# Side-chain replacements in a minibinder against 3-deoxy-D-manno-octulosonic acid transferase

The target was 3-deoxy-D-manno-octulosonic acid transferase from Acinetobacter.

Target sequence: GNIKFDISAPTHFLEQAEQIQEHWQLAERQIVTLASTHAPEEQLLLEALREDLQNNPALLCIVVPRHPERFDEVFQLCQKLNLNTQRRSLGQNVQPDTQVYLADSMGELWLWYALSQVCFVGGSLNQPGGGHNILEPMALYVPTVIGPHYFNFQNIVDECVAERAID

Starting binder: MIEKRVDSDGLTELFEELYSEIDDEEERKQLILNFNLARKILDILAEINDDDDDDNKVVFIFFPR

The two are predicted to dock like this:
């Protein structure tokens, strides 16, 4: 394949994802991951998804804030929105009534993408933005949505848009 | 801020193409769910107001196997 795009998920993350899929019974869930997010992306997306999360018990939203100093802030946002939220940093697991899983740890993004049916890559709605790379969800064949502020990855996105993207 | 909505007709066309290639009922159900979710997120992004009229594009990227 193209040398720029020749990456793959580390095997241990794929094994962890398989174990988590079983232990958390995720086969019955539809997982959207909001990855590498910045303010105000979590608020915008979670507010808009709130009704769906509350009315569809199969829907699970994994939120992976880009910067750890914002982990508690994002948790408080989820609480303000009355969304049942569990946290990775506390060793919590997804439960049947979990609506948001706050992936407030470092270095595990491959794991969350491996569990995802759809993802949003952050840094793309905020100003100044620029986006974060999409190589990981690309390597895992995860359908990916990004906002209009993706100039850091323009060449990769333009190549993908020419094949199958909505304009 | 995005002022105009990204055209969703392309997403619908991709969905219909992929749907027609799948015979397994469970895979078809999953495809429907995934595309409905992707459309929901895309619609959210398209409704975020932005008075910059030069670049209102929200991008959906599907990675074929």
């Amino acid at each position: 394949g193209n040398i720029k795009f020749d990456i793959s998920a580390p095997t241990h993350f794929l094994e962890q994802a398989e174990q988590i899929q079983e232990h958390w019974q995720l086969a019955e869930r539809q997982i959207v991951t909001l990855a590498s997010t910045h303010a105000p992306e979590e608020q915008l997306l979670l507010e808009a998804l709130r009704e769906d999360l509350q009315n569809n018990p199969a829907l699970l939203c994994i939120v992976v804030p880009r910067h750890p100093e914002r982990f508690d802030e994002v948790f408080q946002l989820c609480q303000k929105l009355n969304l049942n939220t569990q946290r990775r940093s506390l060793g919590q697991n997804v439960q049947p009534d979990t609506q948001v899983y706050l992936a407030d740890s470092m270095g595990e993004l491959w794991l969350w993408y491996a569990l995802s049916q759809v993802c949003f890559v952050g840094g793309s709605l905020n100003q100044p933005g620029g986006g974060h790379n999409i190589l990981e969800p690309m390597a895992l064949y995860v359908p990916t949505v990004i906002g209009p502020h993706y100039f850091n990855f323009q060449n990769i996105v333009d190549e993908c848009v020419a094949e199958r993207a909505i304009d | 801020m995005i002022e105009k909505r990204v055209d969703s007709d392309g997403l619908t066309e991709l969905f219909e193409e992929l749907y027609s290639e799948i015979d397994d009922e469970e895979e078809r159900k999953q495809l429907i769910l995934n595309f409905n979710l992707a459309r929901k997120i895309l619609d959210i992004l398209a409704e975020i107001n932005d008075d910059d009229d030069d670049d209102n594009k929200v991008v959906f990227i599907f990675f074929p196997r």

All structures and changes in binding described here were computed, not measured.

Variant 1. Phe63Lys and Pro64Ile altered the end of the binder's second strand, where Phe63 lay against target Pro137, Met138 and Tyr141, and Pro64 grazed Tyr141. At first pass, the pair seemed neutral for predicted binding and was not kept. Lys63 lost Pro137 but retained the other two, probably through its hydrocarbon stem, while Ile64 remained peripheral.

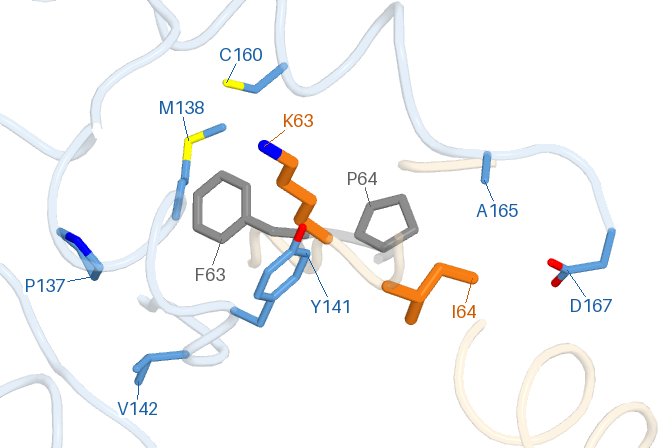
Phe63Lys and Pro64Ile near target Pro137, Met138 and Tyr141, with old side chains gray, new ones orange and target residues blue. Here and below, any dashes link polar atoms that lie close in one sampled model; the text follows the consensus of the predictions, so the two can differ.

Variant 2. Asp7Asn changed a loop residue with no steady target contact, and Val59Phe a strand residue that touched target Ile146 and Tyr150 and formed a backbone hydrogen bond with Ile146. If both were introduced, binding was expected to stay about the same, so neither was adopted. Asn7 found no partner, and the larger Phe59 simply reproduced the valine's contacts.

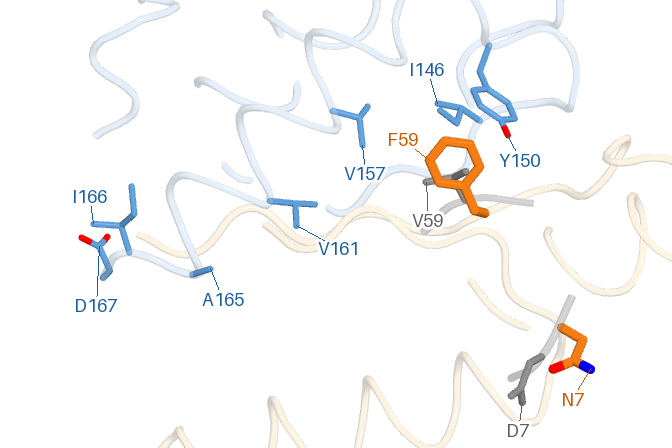
Val59Phe and Asp7Asn, with target Ile146, Tyr150 and Val157.

Variant 3. Phe60Tyr added a hydroxyl to a second-strand ring resting on target Pro143 and Val145. Introduced into the running best, it produced no net change in predicted binding and was set aside. Tyr60 kept only Val145, and its hydroxyl gained no hydrogen bond to the target.

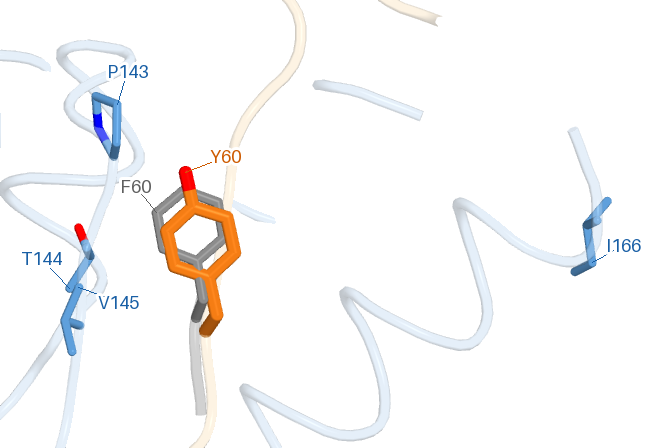
Phe60Tyr beside target Pro143 and Val145.

Variant 4. Gly10Ser and Leu14Ile lay in the binder's first helix, where neither original residue steadily touched the target. They appeared to leave modelled binding unchanged and were dropped. The new residues also stayed clear of the target.

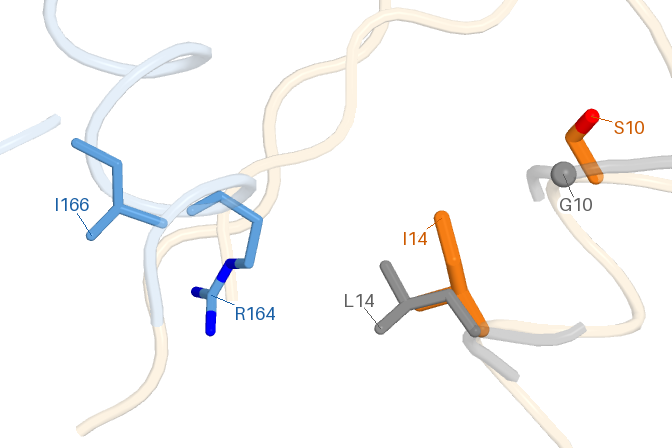
Gly10Ser and Leu14Ile, with target Arg164 and Ile166.

Variant 5. Glu17Arg reversed a charge on the same helix, again at a position without a steady partner. With it in place, binding was predicted to hold level, and the glutamate stayed. Arg17 made no lasting contact either, which probably explained the indifference to charge.

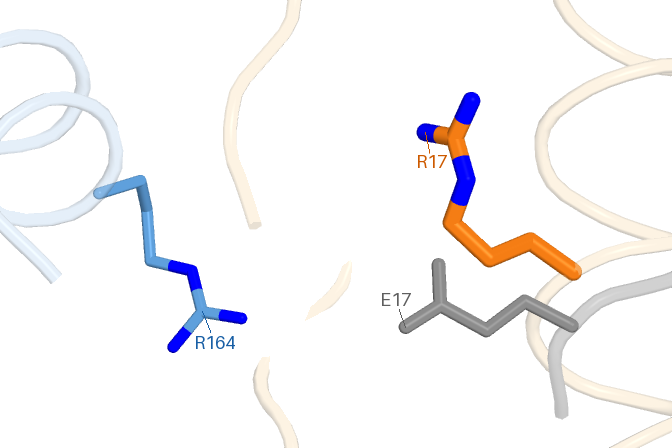
Glu17Arg, with target Arg164.

Variant 6. Lys57Glu reversed the charge of a binder loop residue that brushed target Gly147 and Pro148. In the running best, it made no net difference to computed binding and was not retained. Glu57 only skimmed target Pro148 and Tyr150.

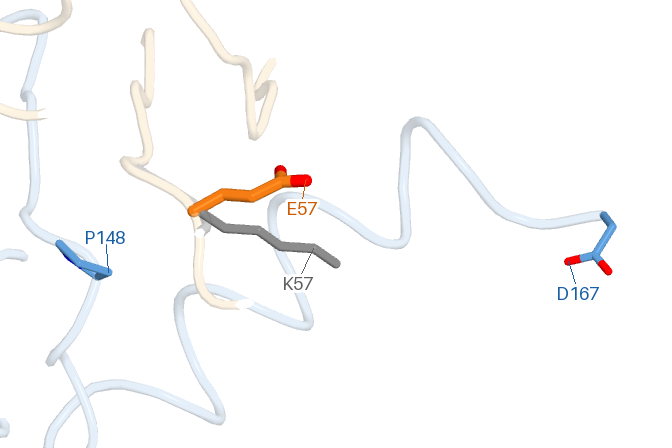
Lys57Glu near target Pro148.

Variant 7. Glu3Ile replaced a first-strand residue that had no steady target contact. It seemed to help predicted binding, and this variant became the running best. Ile3 packed against target Cys160 and Val161, suggesting that a branched hydrocarbon could use a nonpolar patch poorly suited to a carboxylate.

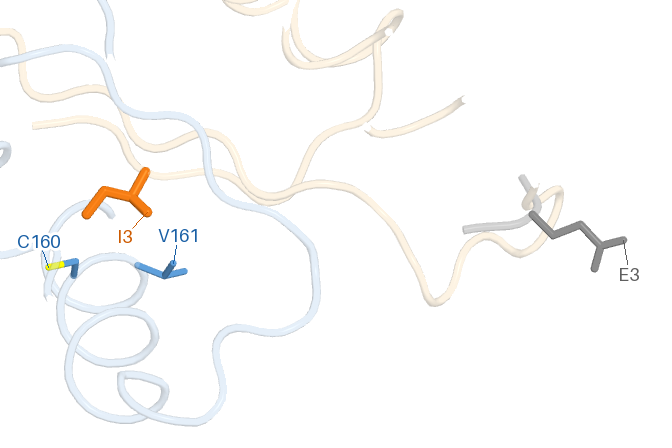
Glu3Ile by target Cys160 and Val161, with the old binder laid onto the new pose.

Variant 8. Leu33Thr and Ile44Trp changed the binder's second helix, where Leu33 touched target Gln30 and Ile44 met target Leu45, Ala48 and Leu49. If both were made, binding was predicted to weaken, and they were discarded. Thr33 barely reached target Gln30, Trp44 lost target Leu45, and binder Asn34 lost its hydrogen bond to that glutamine. Either replacement could have been responsible.

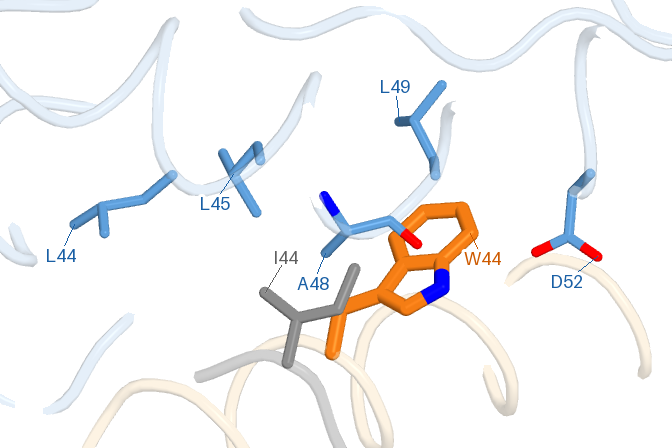
Ile44Trp among target Leu45, Ala48 and Leu49.

Variant 9. Ile44Tyr on its own placed a ring against the same three residues of the target helix. Introduced into the running best, it produced a loss in predicted binding and was rejected. Tyr44 touched target Leu44 and Ala48 but neither Leu45 nor Leu49, and binder Leu45 left target Phe120. As with tryptophan, a broad ring probably fitted between the helices less well than isoleucine.

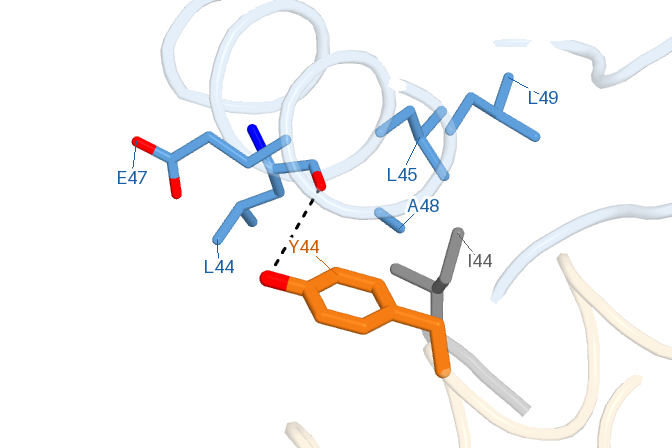
Ile44Tyr beside target Leu44, Leu45, Ala48 and Leu49.

Variant 10. Leu33His changed the binder residue resting on target Gln30, and Val58Ile enlarged a loop residue that grazed target Val145, Ile146 and Gly147. The pair appeared to hurt modelled binding and was not kept. His33 hydrogen-bonded to target Gln30, but binder Asn34 lost its own bond there, and Ile58 remained marginal. The two effects could not be separated.

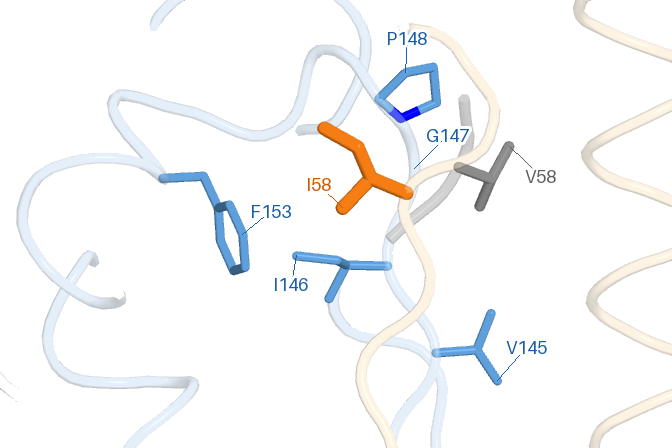
Val58Ile near target Ile146, Gly147 and Pro148.

Variant 11. Ala38Leu enlarged a second-helix residue that scarcely reached target Val118 and Val145. With this replacement, binding was expected to remain much the same, so alanine stayed. Leu38 packed against both valines and target Pro143, but binder Val59 lost its backbone hydrogen bond to target Ile146, perhaps cancelling the benefit.

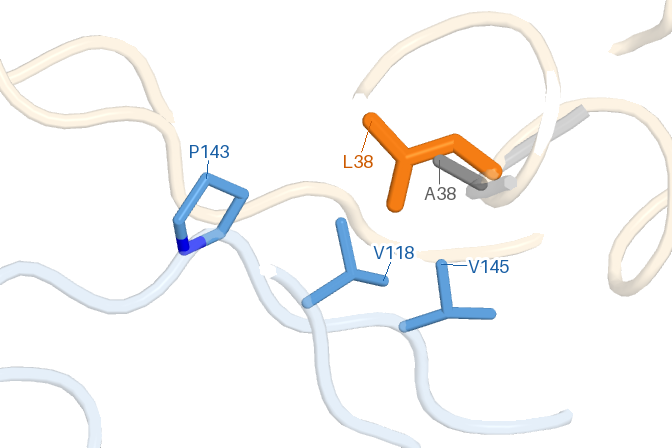
Ala38Leu facing target Val118, Pro143 and Val145.

Variant 12. Ile41Leu moved the branch point of a second-helix side chain lying on target Phe120 and Val145. It brought no net change in the predicted binding of the running best and was left out. Leu41 kept Val145 and exchanged Phe120 for target Val32, apparently an even trade of nonpolar contacts.

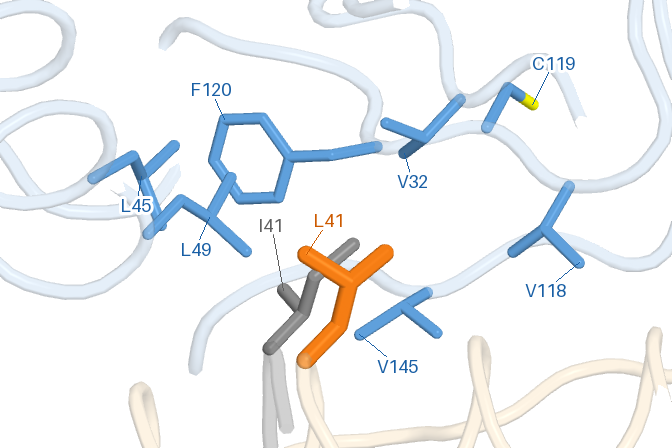
Ile41Leu among target Val32, Phe120 and Val145.

Variant 13. Ile61Gln and Phe62Met altered the second strand, where Ile61 touched target Ile134 and formed a backbone hydrogen bond with Thr144, and Phe62 lay on target Pro143. They seemed to weaken predicted binding and were dropped. Both new residues barely met the target, and the backbone bonds to Thr144 and Ile146 disappeared. Loss of this strand pairing was the likely cause, though neither replacement was tested alone.

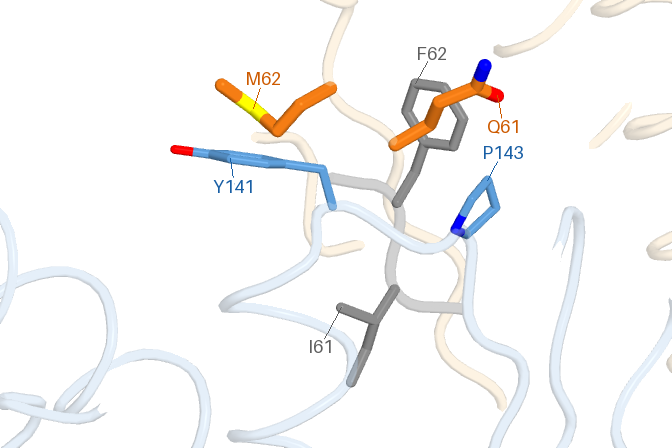
Ile61Gln and Phe62Met near target Tyr141 and Pro143, with the old binder laid onto the new pose.

Variant 14. Val58Met put a longer, unbranched side chain at the loop position that skimmed target Val145, Ile146 and Gly147. Once it was introduced, binding was predicted to improve greatly, and this variant became the running best. Met58 itself only grazed target Gly147 and Pro148, so its own contacts did not explain the gain. The binder shifted, however, and its Gln30 now hydrogen-bonded to the backbone of target Gln117, while its Leu33 reached target Val32. The benefit may have come from this new seating.

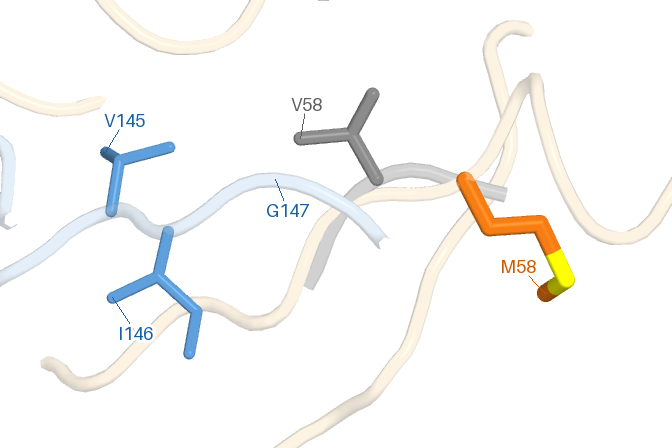
Val58Met beside target Val145, Ile146 and Gly147.

Variant 15. Leu37Phe changed a second-helix residue lying on target Val32, Val118 and Val145. It came with Phe60Met, at a strand position that now touched target Ile146, Val157 and Val161 and held the backbone bond to Ile146. Together they produced a gain in predicted binding and were carried forward in a new running best. Phe37 kept the three valines and added target Leu34, Leu49, Cys119 and Phe120, while Met60 kept the backbone bond and touched Ile146 and Tyr150. Fuller occupation of a hydrophobic hollow by the ring was a plausible reason, although it was not isolated.

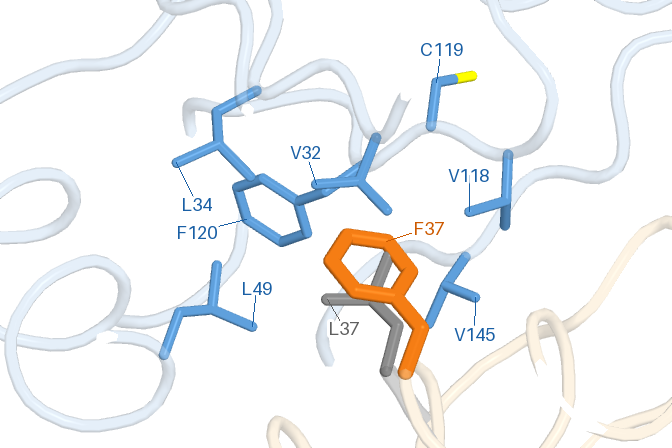
Leu37Phe among target Val32, Leu34, Leu49, Val118, Phe120 and Val145.

Variant 16. Asn34Glu charged a second-helix residue resting on target Pro143, and Met60Phe restored the ring beside target Ile146 and Tyr150. The pair looked neutral for computed binding and was not adopted. Glu34 still touched Pro143. Phe60 kept the backbone bond and reached target Met138, Val157 and Val161, but binder Phe62 lost target Ile134 and Ile146, so the packing seemed merely redistributed.

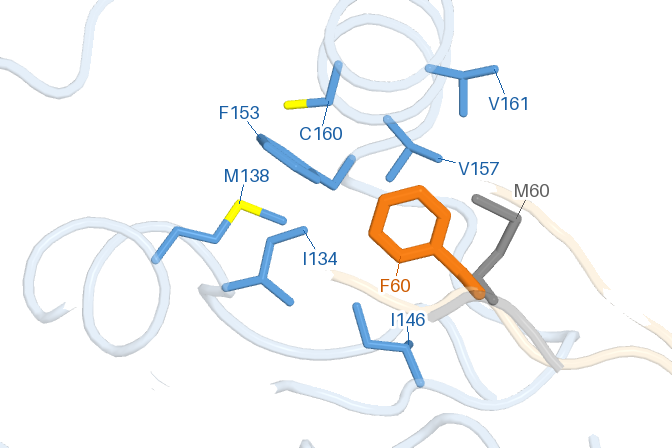
Met60Phe near target Met138, Ile146, Val157 and Val161.

Variant 17. Leu33Lys placed a charge where the binder's leucine lay against target Gln30, Gln117 and Val118. If it was introduced, binding was predicted to weaken sharply, so leucine stayed. Lys33 kept only target Gln30, the binder shifted, and the hydrogen bond from binder Gln30 to target Gln117 was lost. Nonpolar bulk here probably helped seat the helix, consistent with the earlier variants carrying threonine or histidine.

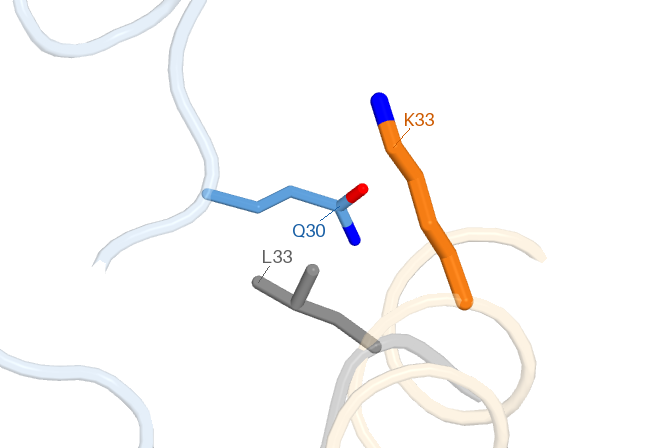
Leu33Lys beside target Gln30, with the old binder laid onto the new pose.

Variant 18. Lys40Glu reversed a second-helix charge that formed a salt bridge with target Asp52 and a hydrogen bond to the backbone of target Ala48. Introduced into the running best, it produced no net change in predicted binding and was not kept. Glu40 lost both interactions and sat near the like charge of Asp52, so the contacts did not explain the tolerance.

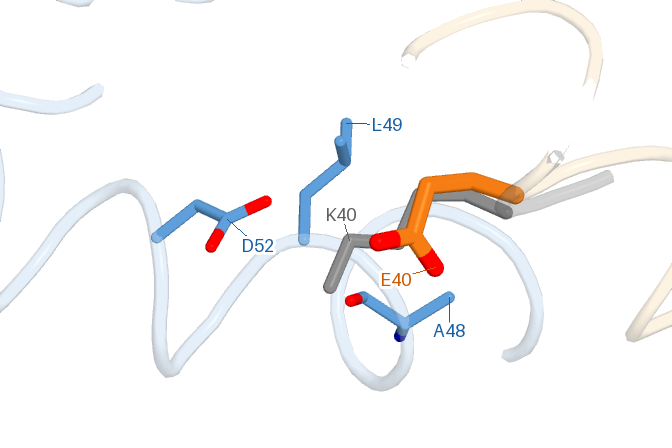
Lys40Glu near target Ala48 and Asp52.

The best design overall was variant 15, which carried Glu3Ile, Leu37Phe, Val58Met and Phe60Met. It was predicted to bind far better than the starting binder, with a confidently modelled interface.

Final binder: MIIKRVDSDGLTELFEELYSEIDDEEERKQLILNFNFARKILDILAEINDDDDDDNKMVMIFFPR

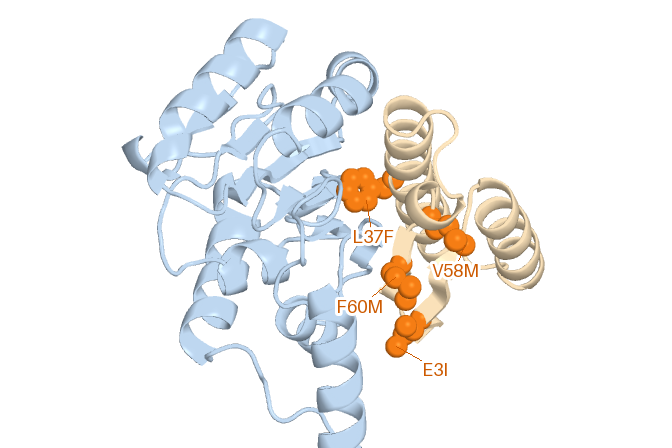
The final complex, with the target pale blue, the binder pale orange and side chains that differ from the start as orange spheres.

Against this target, the predictions favored a hydrophobic helix face beside a paired strand. On the binder's helix, they favored leucine at 33, phenylalanine at 37 in the hollow around target Val32, Val118 and Phe120, and branched aliphatic residues at 41 and 44. On its strand, nonpolar residues at 59 to 63 covered the target surface, with 60 and 62 hydrogen-bonded to the backbone of target Ile146 and Thr144. Methionine or phenylalanine appeared acceptable at 60. Methionine at 58 and isoleucine at 3 were also favored, although neither packed firmly on the target in the final model.

The predictions were largely indifferent to changes tried in the first helix and to charge at 40 and 57. They argued against lysine, and possibly other polar residues, at 33, large rings at 44, and replacements that broke the strand pairing.